Our target is the pilus assembly protein PilP from a Paracoccaceae bacterium, possibly just one domain of it: MTQASSGGATPPSVAGPATQSADLSRNQPVVIGIFGPANALNAMVRLPGGRTVTVAPGEKLRGRQVLAIDDHGVILAQGGRQERLSLP

Our starting design is a minibinder of 90 residues: DSELEKLAEEFLEVSKDDLVAIPFIKDGKTYPLYILPGKVEIRPYNGPLSKKEIKKLFKEIIKNIKKQKDKNKKKKIKIIKKMKKVILSQ

Backbone model:
Amino acid sequence: MTQASSGGATPPSVAGPATQSADLSRNQPVVIGIFGPANALNAMVRLPGGRTVTVAPGEKLRGRQVLAIDDHGVILAQGGRQERLSLP
Amino acid sequence: DSELEKLAEEFLEVSKDDLVAIPFIKDGKTYPLYILPGKVEIRPYNGPLSKKEIKKLFKEIIKNIKKQKDKNKKKKIKIIKKMKKVILSQ
């Protein structure tokens, strides 16, 4: 079973710091590199705030599971759907 | 860019199944140079990379190659280090 059982609530995320005043979608991770054997790719991702991490399929990126990595980006779980983070 | 293309072709000679997106700087802009099984291509890349990020990316690529069970891993690493030197010297 996945660990996503608590993802159904819509939190009032505007209760945090004043920096979350308008557009949370602009604060997304950015894929900056993809490498490895074609059947076992890793990706290097710049997180909001500038820190970088390397991930592989089956690992988590800020709490979201990495479902796949291909030559166009990283596919993440998103509340029962998929989201692609692409190279810029 | 002809030096990076030569190095990318050398990498293809020793690697049949690796994919590597390597940053390529031309005229102040950064482009990913893609090494795919059997070919080299350049794709648009609209985000700047710092030299610190480029260094870390190459470190992670080399670390990935070191983990491979491939008789050519030392040759791959040597080529990747040459690419890093070319890119960072531009």

Now to the site. At its centre is a target strand, V31 to F35, leading into a loop at G36. Around it lie the target's nonpolar L41, M44, L87 and P88, polar T52 and T54, and charged R46 and D71. The binder pairs its backbone with that strand and loop, and lays its second helix across target F35 and M44. All the structures and binding effects here are computed estimates, which only experiments could confirm. We compare each candidate with the incumbent, the best design so far.

We begin with L19P+K56N+N64V, which is predicted to be very harmful. No reliable bound structure emerges, so we have no new contacts to inspect. Binder L19 had rested on target I34, L41 and D71 and shared a backbone hydrogen bond with G36. Proline lacks a backbone NH and could upset that pairing, but the two helix substitutions may also be responsible.

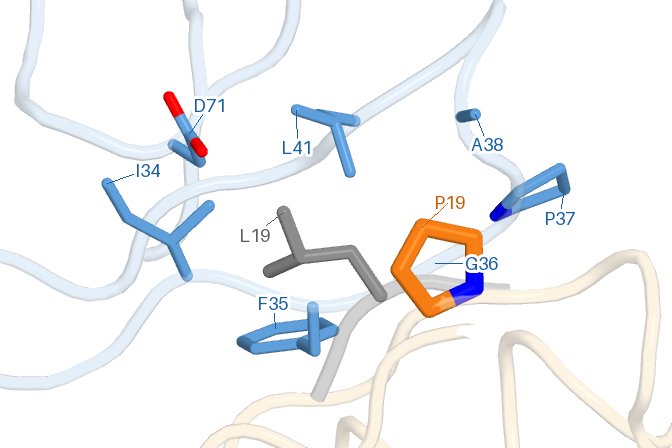
Binder L19P near target I34, G36, L41 and D71, with the old side chain in gray, the new one in orange and target residues in blue. In every panel, a dashed line is a polar contact in that particular model; a bond that most other predictions lack is treated as absent in the text.

Next, E60K is predicted to be harmless. On the binder's helix, glutamate touched target F35 and hydrogen-bonded to T54. Lysine loses that bond, keeps F35 and reaches M44. Since the charge reverses with little effect, the side chain's carbon stem may matter more than its tip. A tie leaves the incumbent in place.

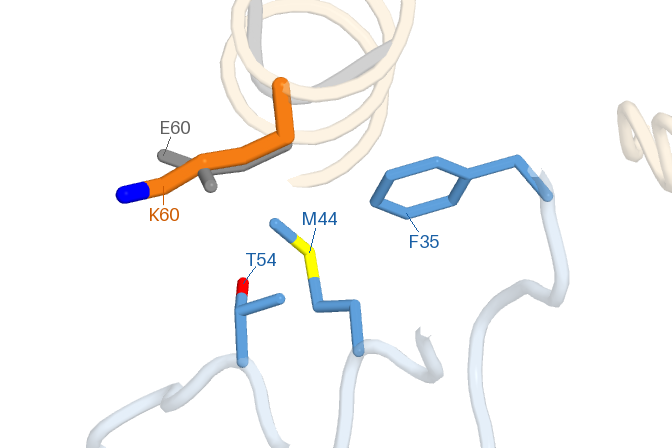
Binder E60K beside target F35, M44 and T54.

For K56R, one helical turn away, the prediction is also neutral. Arginine still lies against target M44 and hydrogen-bonds to T52, though lysine's additional bond to the T52 backbone disappears. That bond seems dispensable.

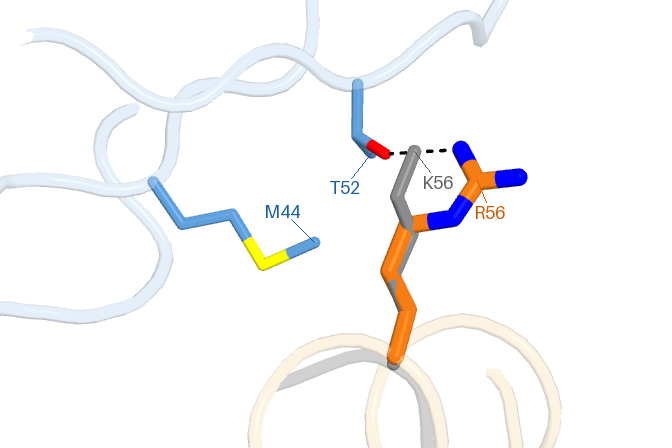
Binder K56R with target M44 and T52.

L19M is predicted to make no real difference. Methionine, another nonpolar side chain, meets the same target residues as leucine, I34, L41 and D71, and the backbone bond to G36 holds.

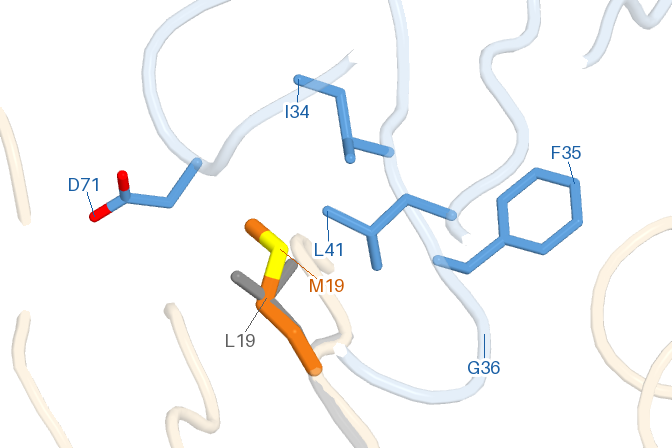
Binder L19M among target I34, G36, L41 and D71.

The combination L19E+E53D+Q68E is predicted to be harmful. Binder E19 puts a negative charge close to target D71, making repulsion a plausible cause. Binder D53 preserves the salt bridge to target R46, and position 68 only grazes target P37 either way. Binder K56 also loses its bonds to target T52, and we cannot assign the damage to one substitution.

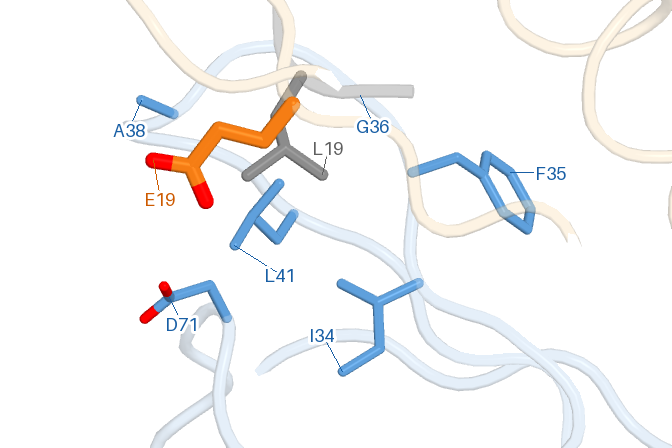
Binder L19E near target G36, A38, L41 and D71.

With D17N+D18E+Y34I, we get a candidate predicted to be harmless. Binder position 17 bonds to target A38 through its backbone, which asparagine does equally well. Binder E18 adds target P37 to its contact with G36, while the binder's new I34 largely gives up tyrosine's contact with target L87. Small gains and losses may cancel.

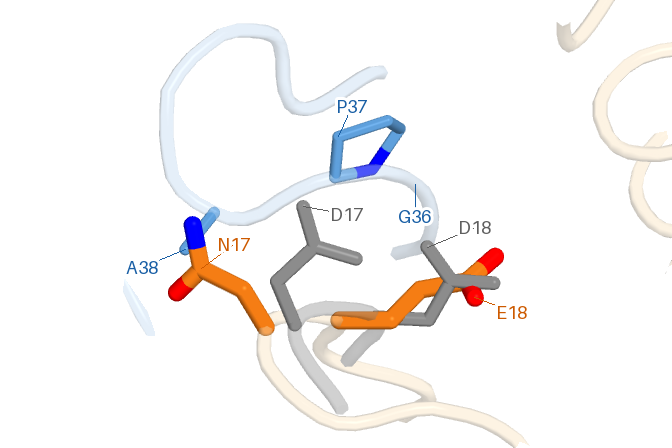
Binder D17N+D18E along target G36, P37 and A38.

L19F comes out neutral in the prediction. The ring keeps leucine's contacts with target I34, L41 and D71, although neighbouring binder D18 slips off target G36. There is apparently room for a larger nonpolar group, without any reward for it.

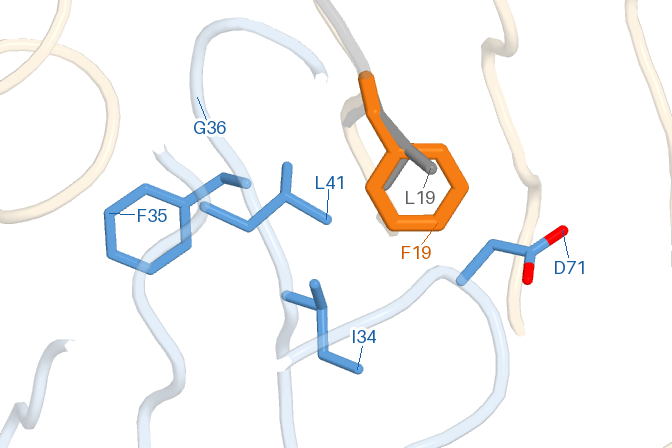
Binder L19F with target I34, G36, L41 and D71.

Now take L19M+Y34R+L36I, predicted to be harmless. Methionine behaves as before, and binder position 36 stays at the fringe. Position 34, on the binder's second strand, trades contact with target L87 for a salt bridge and hydrogen bond to D71. Meanwhile binder R43 loses its own salt bridge to that aspartate, so one arginine may simply be standing in for another.

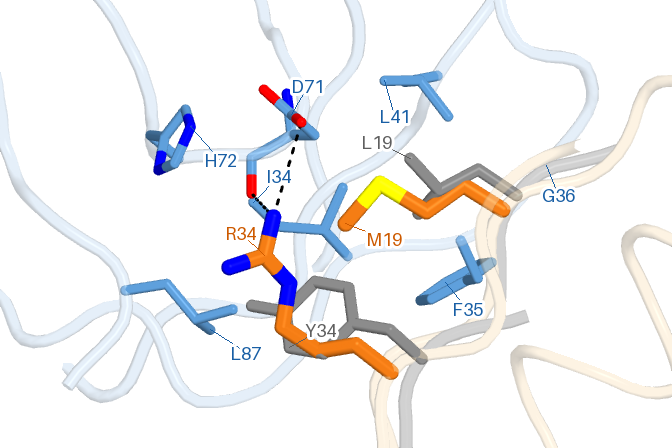
Binder L19M+Y34R near target I34, L41, D71 and L87.

No net change is predicted for L19I+R43E+L49V. Binder I19 exchanges contact with target I34 for A38, and binder V49 stays on target I32 as leucine did. Binder E43 forfeits arginine's salt bridge and hydrogen bond to target D71, as we would expect of an acid facing an acid. A neutral total does not tell us that each part is neutral.

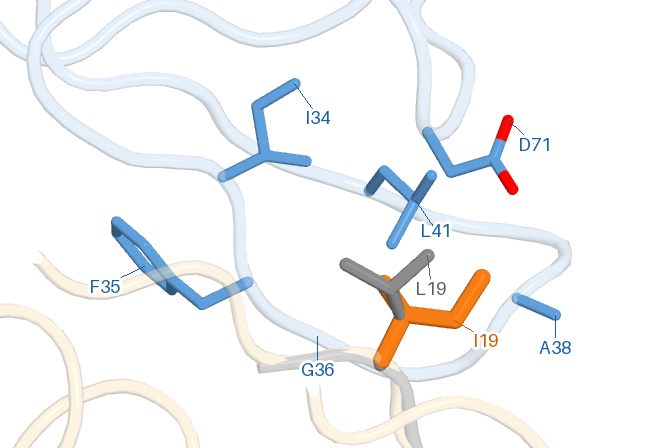
Binder L19I beside target I34, A38, L41 and D71.

On its own, L19I is predicted to be helpful, and this candidate becomes the incumbent. Isoleucine again moves from target I34 to A38, keeping L41, D71 and the backbone bond to G36. Its branch close to the backbone may fit this loop better, though the contacts alone don't establish why. We can also infer that R43E+L49V, as a pair, cancelled this benefit in the previous candidate.

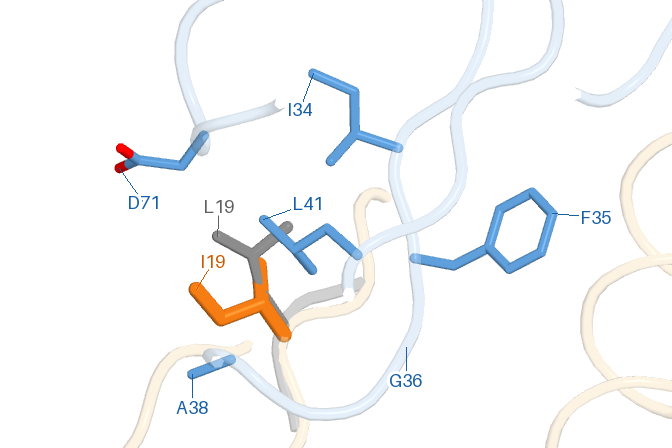
Binder L19I with target I34, G36, A38, L41 and D71.

Against that incumbent, Y45I+K56M+E60V is predicted to be severely harmful. Binder I45 hardly reaches target P88, where tyrosine had rested. Binder M56 and V60 retain contact with target M44 and F35 respectively, but lose the hydrogen bonds to T52 and T54. The whole binder shifts, picking up contacts with target V30, V31 and H72. Valine's poor fit to helices could contribute, but the three effects are entangled.

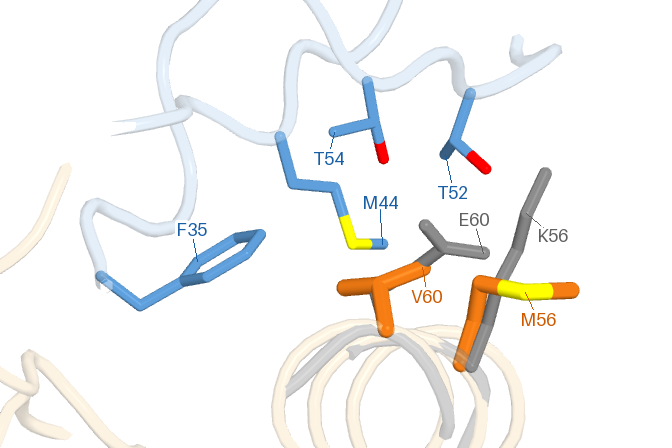
Binder K56M+E60V near target F35, M44, T52 and T54, with the old binder laid onto the new pose.

E60M is predicted to be harmless, with no gain to carry forward. Methionine gives up the hydrogen bond to target T54 but lies against F35, M44 and T54. So that bond can be spared, at least when a long, flexible side chain covers the patch.

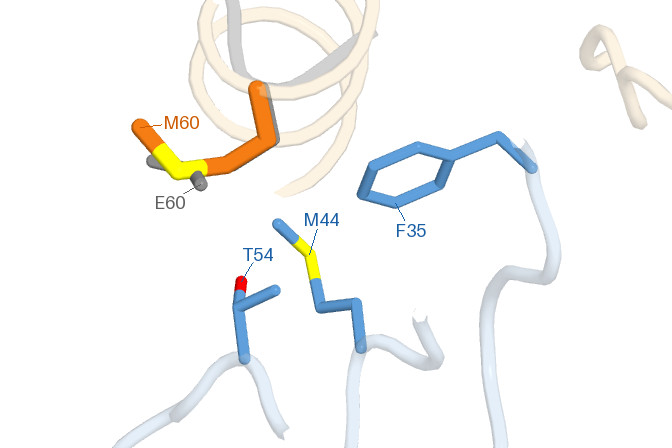
Binder E60M beside target F35, M44 and T54.

The prediction for R43S+L49E is harmful. Serine at binder position 43 is too short to hold target D71. Binder E49 leaves target I32 and forms a salt bridge with R46, whose backbone partner on the binder switches from P48 to G47. The new charge pair apparently fails to repay the loss of both an existing one and a nonpolar contact.

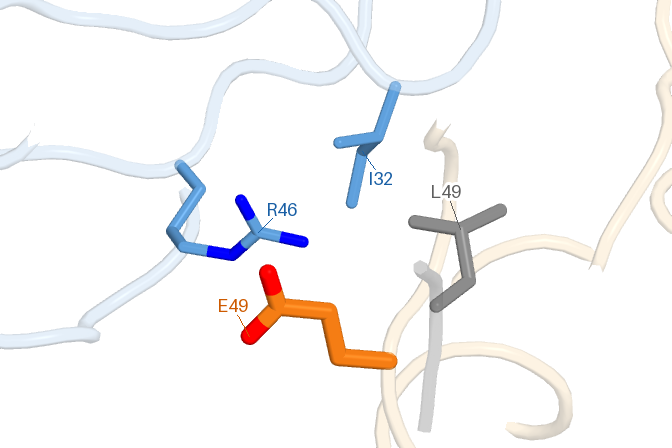
Binder L49E with target I32 and R46.

I19L+E53D+E60I is predicted to be strongly harmful. Restoring leucine undoes our earlier gain, swapping target A38 back for I34. Binder D53 still pairs with target R46, and binder I60 touches target F35 without bonding to T54. Both candidates with a beta-branched residue at helix position 60 have fared very badly, which suggests a cost to the helix. But E53D has also appeared in two losing candidates, and neither suspect is tested alone.

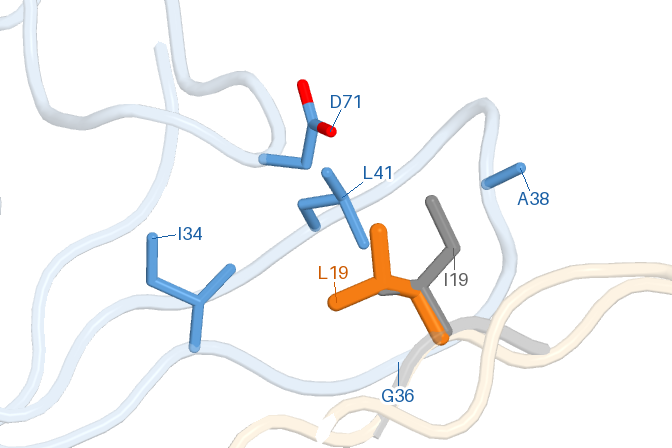
Binder I19L among target I34, G36, A38, L41 and D71.

Moving to the binder's first strand, V20I+A21S is predicted to be helpful, and both substitutions join the incumbent. Valine only brushed the target, whereas the larger isoleucine settles against its F35. Serine keeps alanine's backbone pairing with target I34 and adds a hydrogen bond from its hydroxyl to that residue's backbone. Either substitution, or both, could be reinforcing the strand pairing.

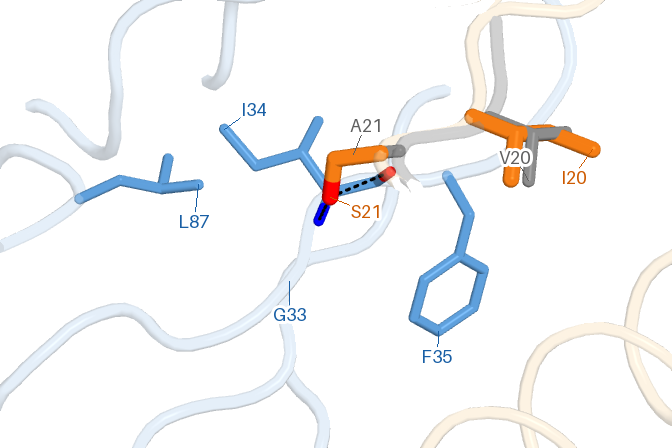
Binder V20I+A21S alongside target G33, I34, F35 and L87.

For I19Y+I20V+S21A, the predicted effect is very harmful. The two reversions remove the packing on target F35 and the extra bond to I34. Binder Y19 keeps isoleucine's target partners, G36, A38, L41 and D71, so any further cost of tyrosine is not evident from its contacts.

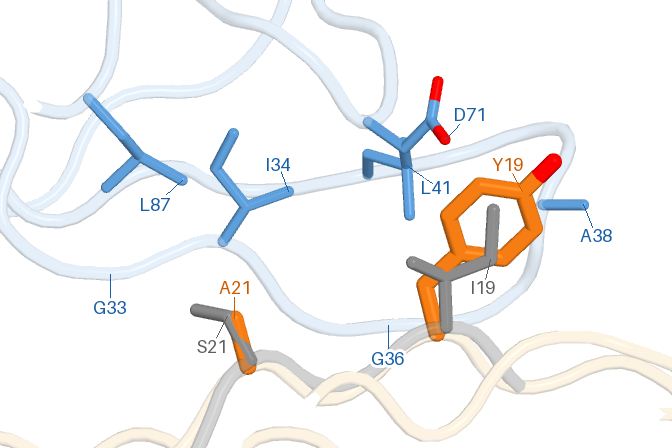
Binder I19Y+S21A near target I34, G36, A38, L41 and D71.

P32S+K56E+E60N is predicted to be helpful, and all three substitutions are kept. Binder position 32 goes from grazing target L87 to having no stable contact. Binder E56 stays on target M44 without lysine's bonds to T52, while binder N60 preserves both the contact with target F35 and the bond to T54. Elsewhere, binder D18, P23 and Y45 gain contacts with target G36, I32 and P88, as binder I19 and Y34 let go of target D71. The benefit may come from this subtle resettling, since the substituted residues' own contacts don't explain it.

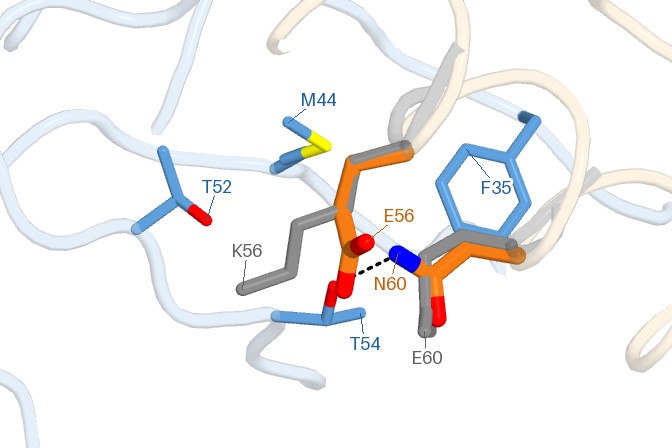
Binder K56E+E60N with target F35, M44, T52 and T54.

That candidate is our best overall. It carries L19I+V20I+A21S+P32S+K56E+E60N and is predicted to be far better than the start, with a confidently modelled interface.

Here is its sequence: DSELEKLAEEFLEVSKDDIISIPFIKDGKTYSLYILPGKVEIRPYNGPLSKKEIKELFKNIIKNIKKQKDKNKKKKIKIIKKMKKVILSQ

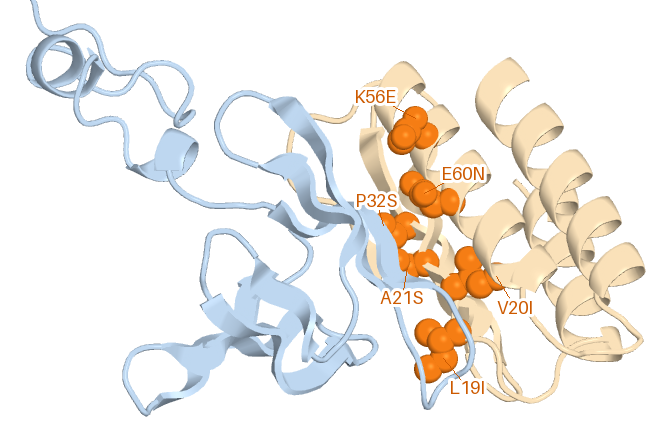
The whole final complex, with the target in pale blue, the binder in pale orange and side chains that differ from the start as orange spheres.

So what does this target want? The predictions favor backbone pairing from binder positions 17, 19 and 21 to target A38, G36 and I34. At binder position 19 they prefer isoleucine, the only substitution shown to help alone, with leucine, methionine and phenylalanine acceptable. Beside it they favor I20 and S21 as a pair, one nonpolar and one a small hydrogen-bond donor.

They also favor a helix covering target F35 and M44, through binder L57, I61 and N64 together with positions 56 and 60. Binder position 60 accepts long side chains of either charge or none, and the best design has asparagine there, introduced together with E56 and S32. At the edges, that design retains salt bridges from binder R43 to target D71 and from binder E53 to target R46, with binder Y45 and N46 holding target P88.

The cautions are less certain, because each comes from combined substitutions. On the binder, the predictions lean against proline, glutamate and perhaps tyrosine at 19, valine or isoleucine at 60, smaller side chains at 45 and 53, and giving up R43 together with the nonpolar residue at 49.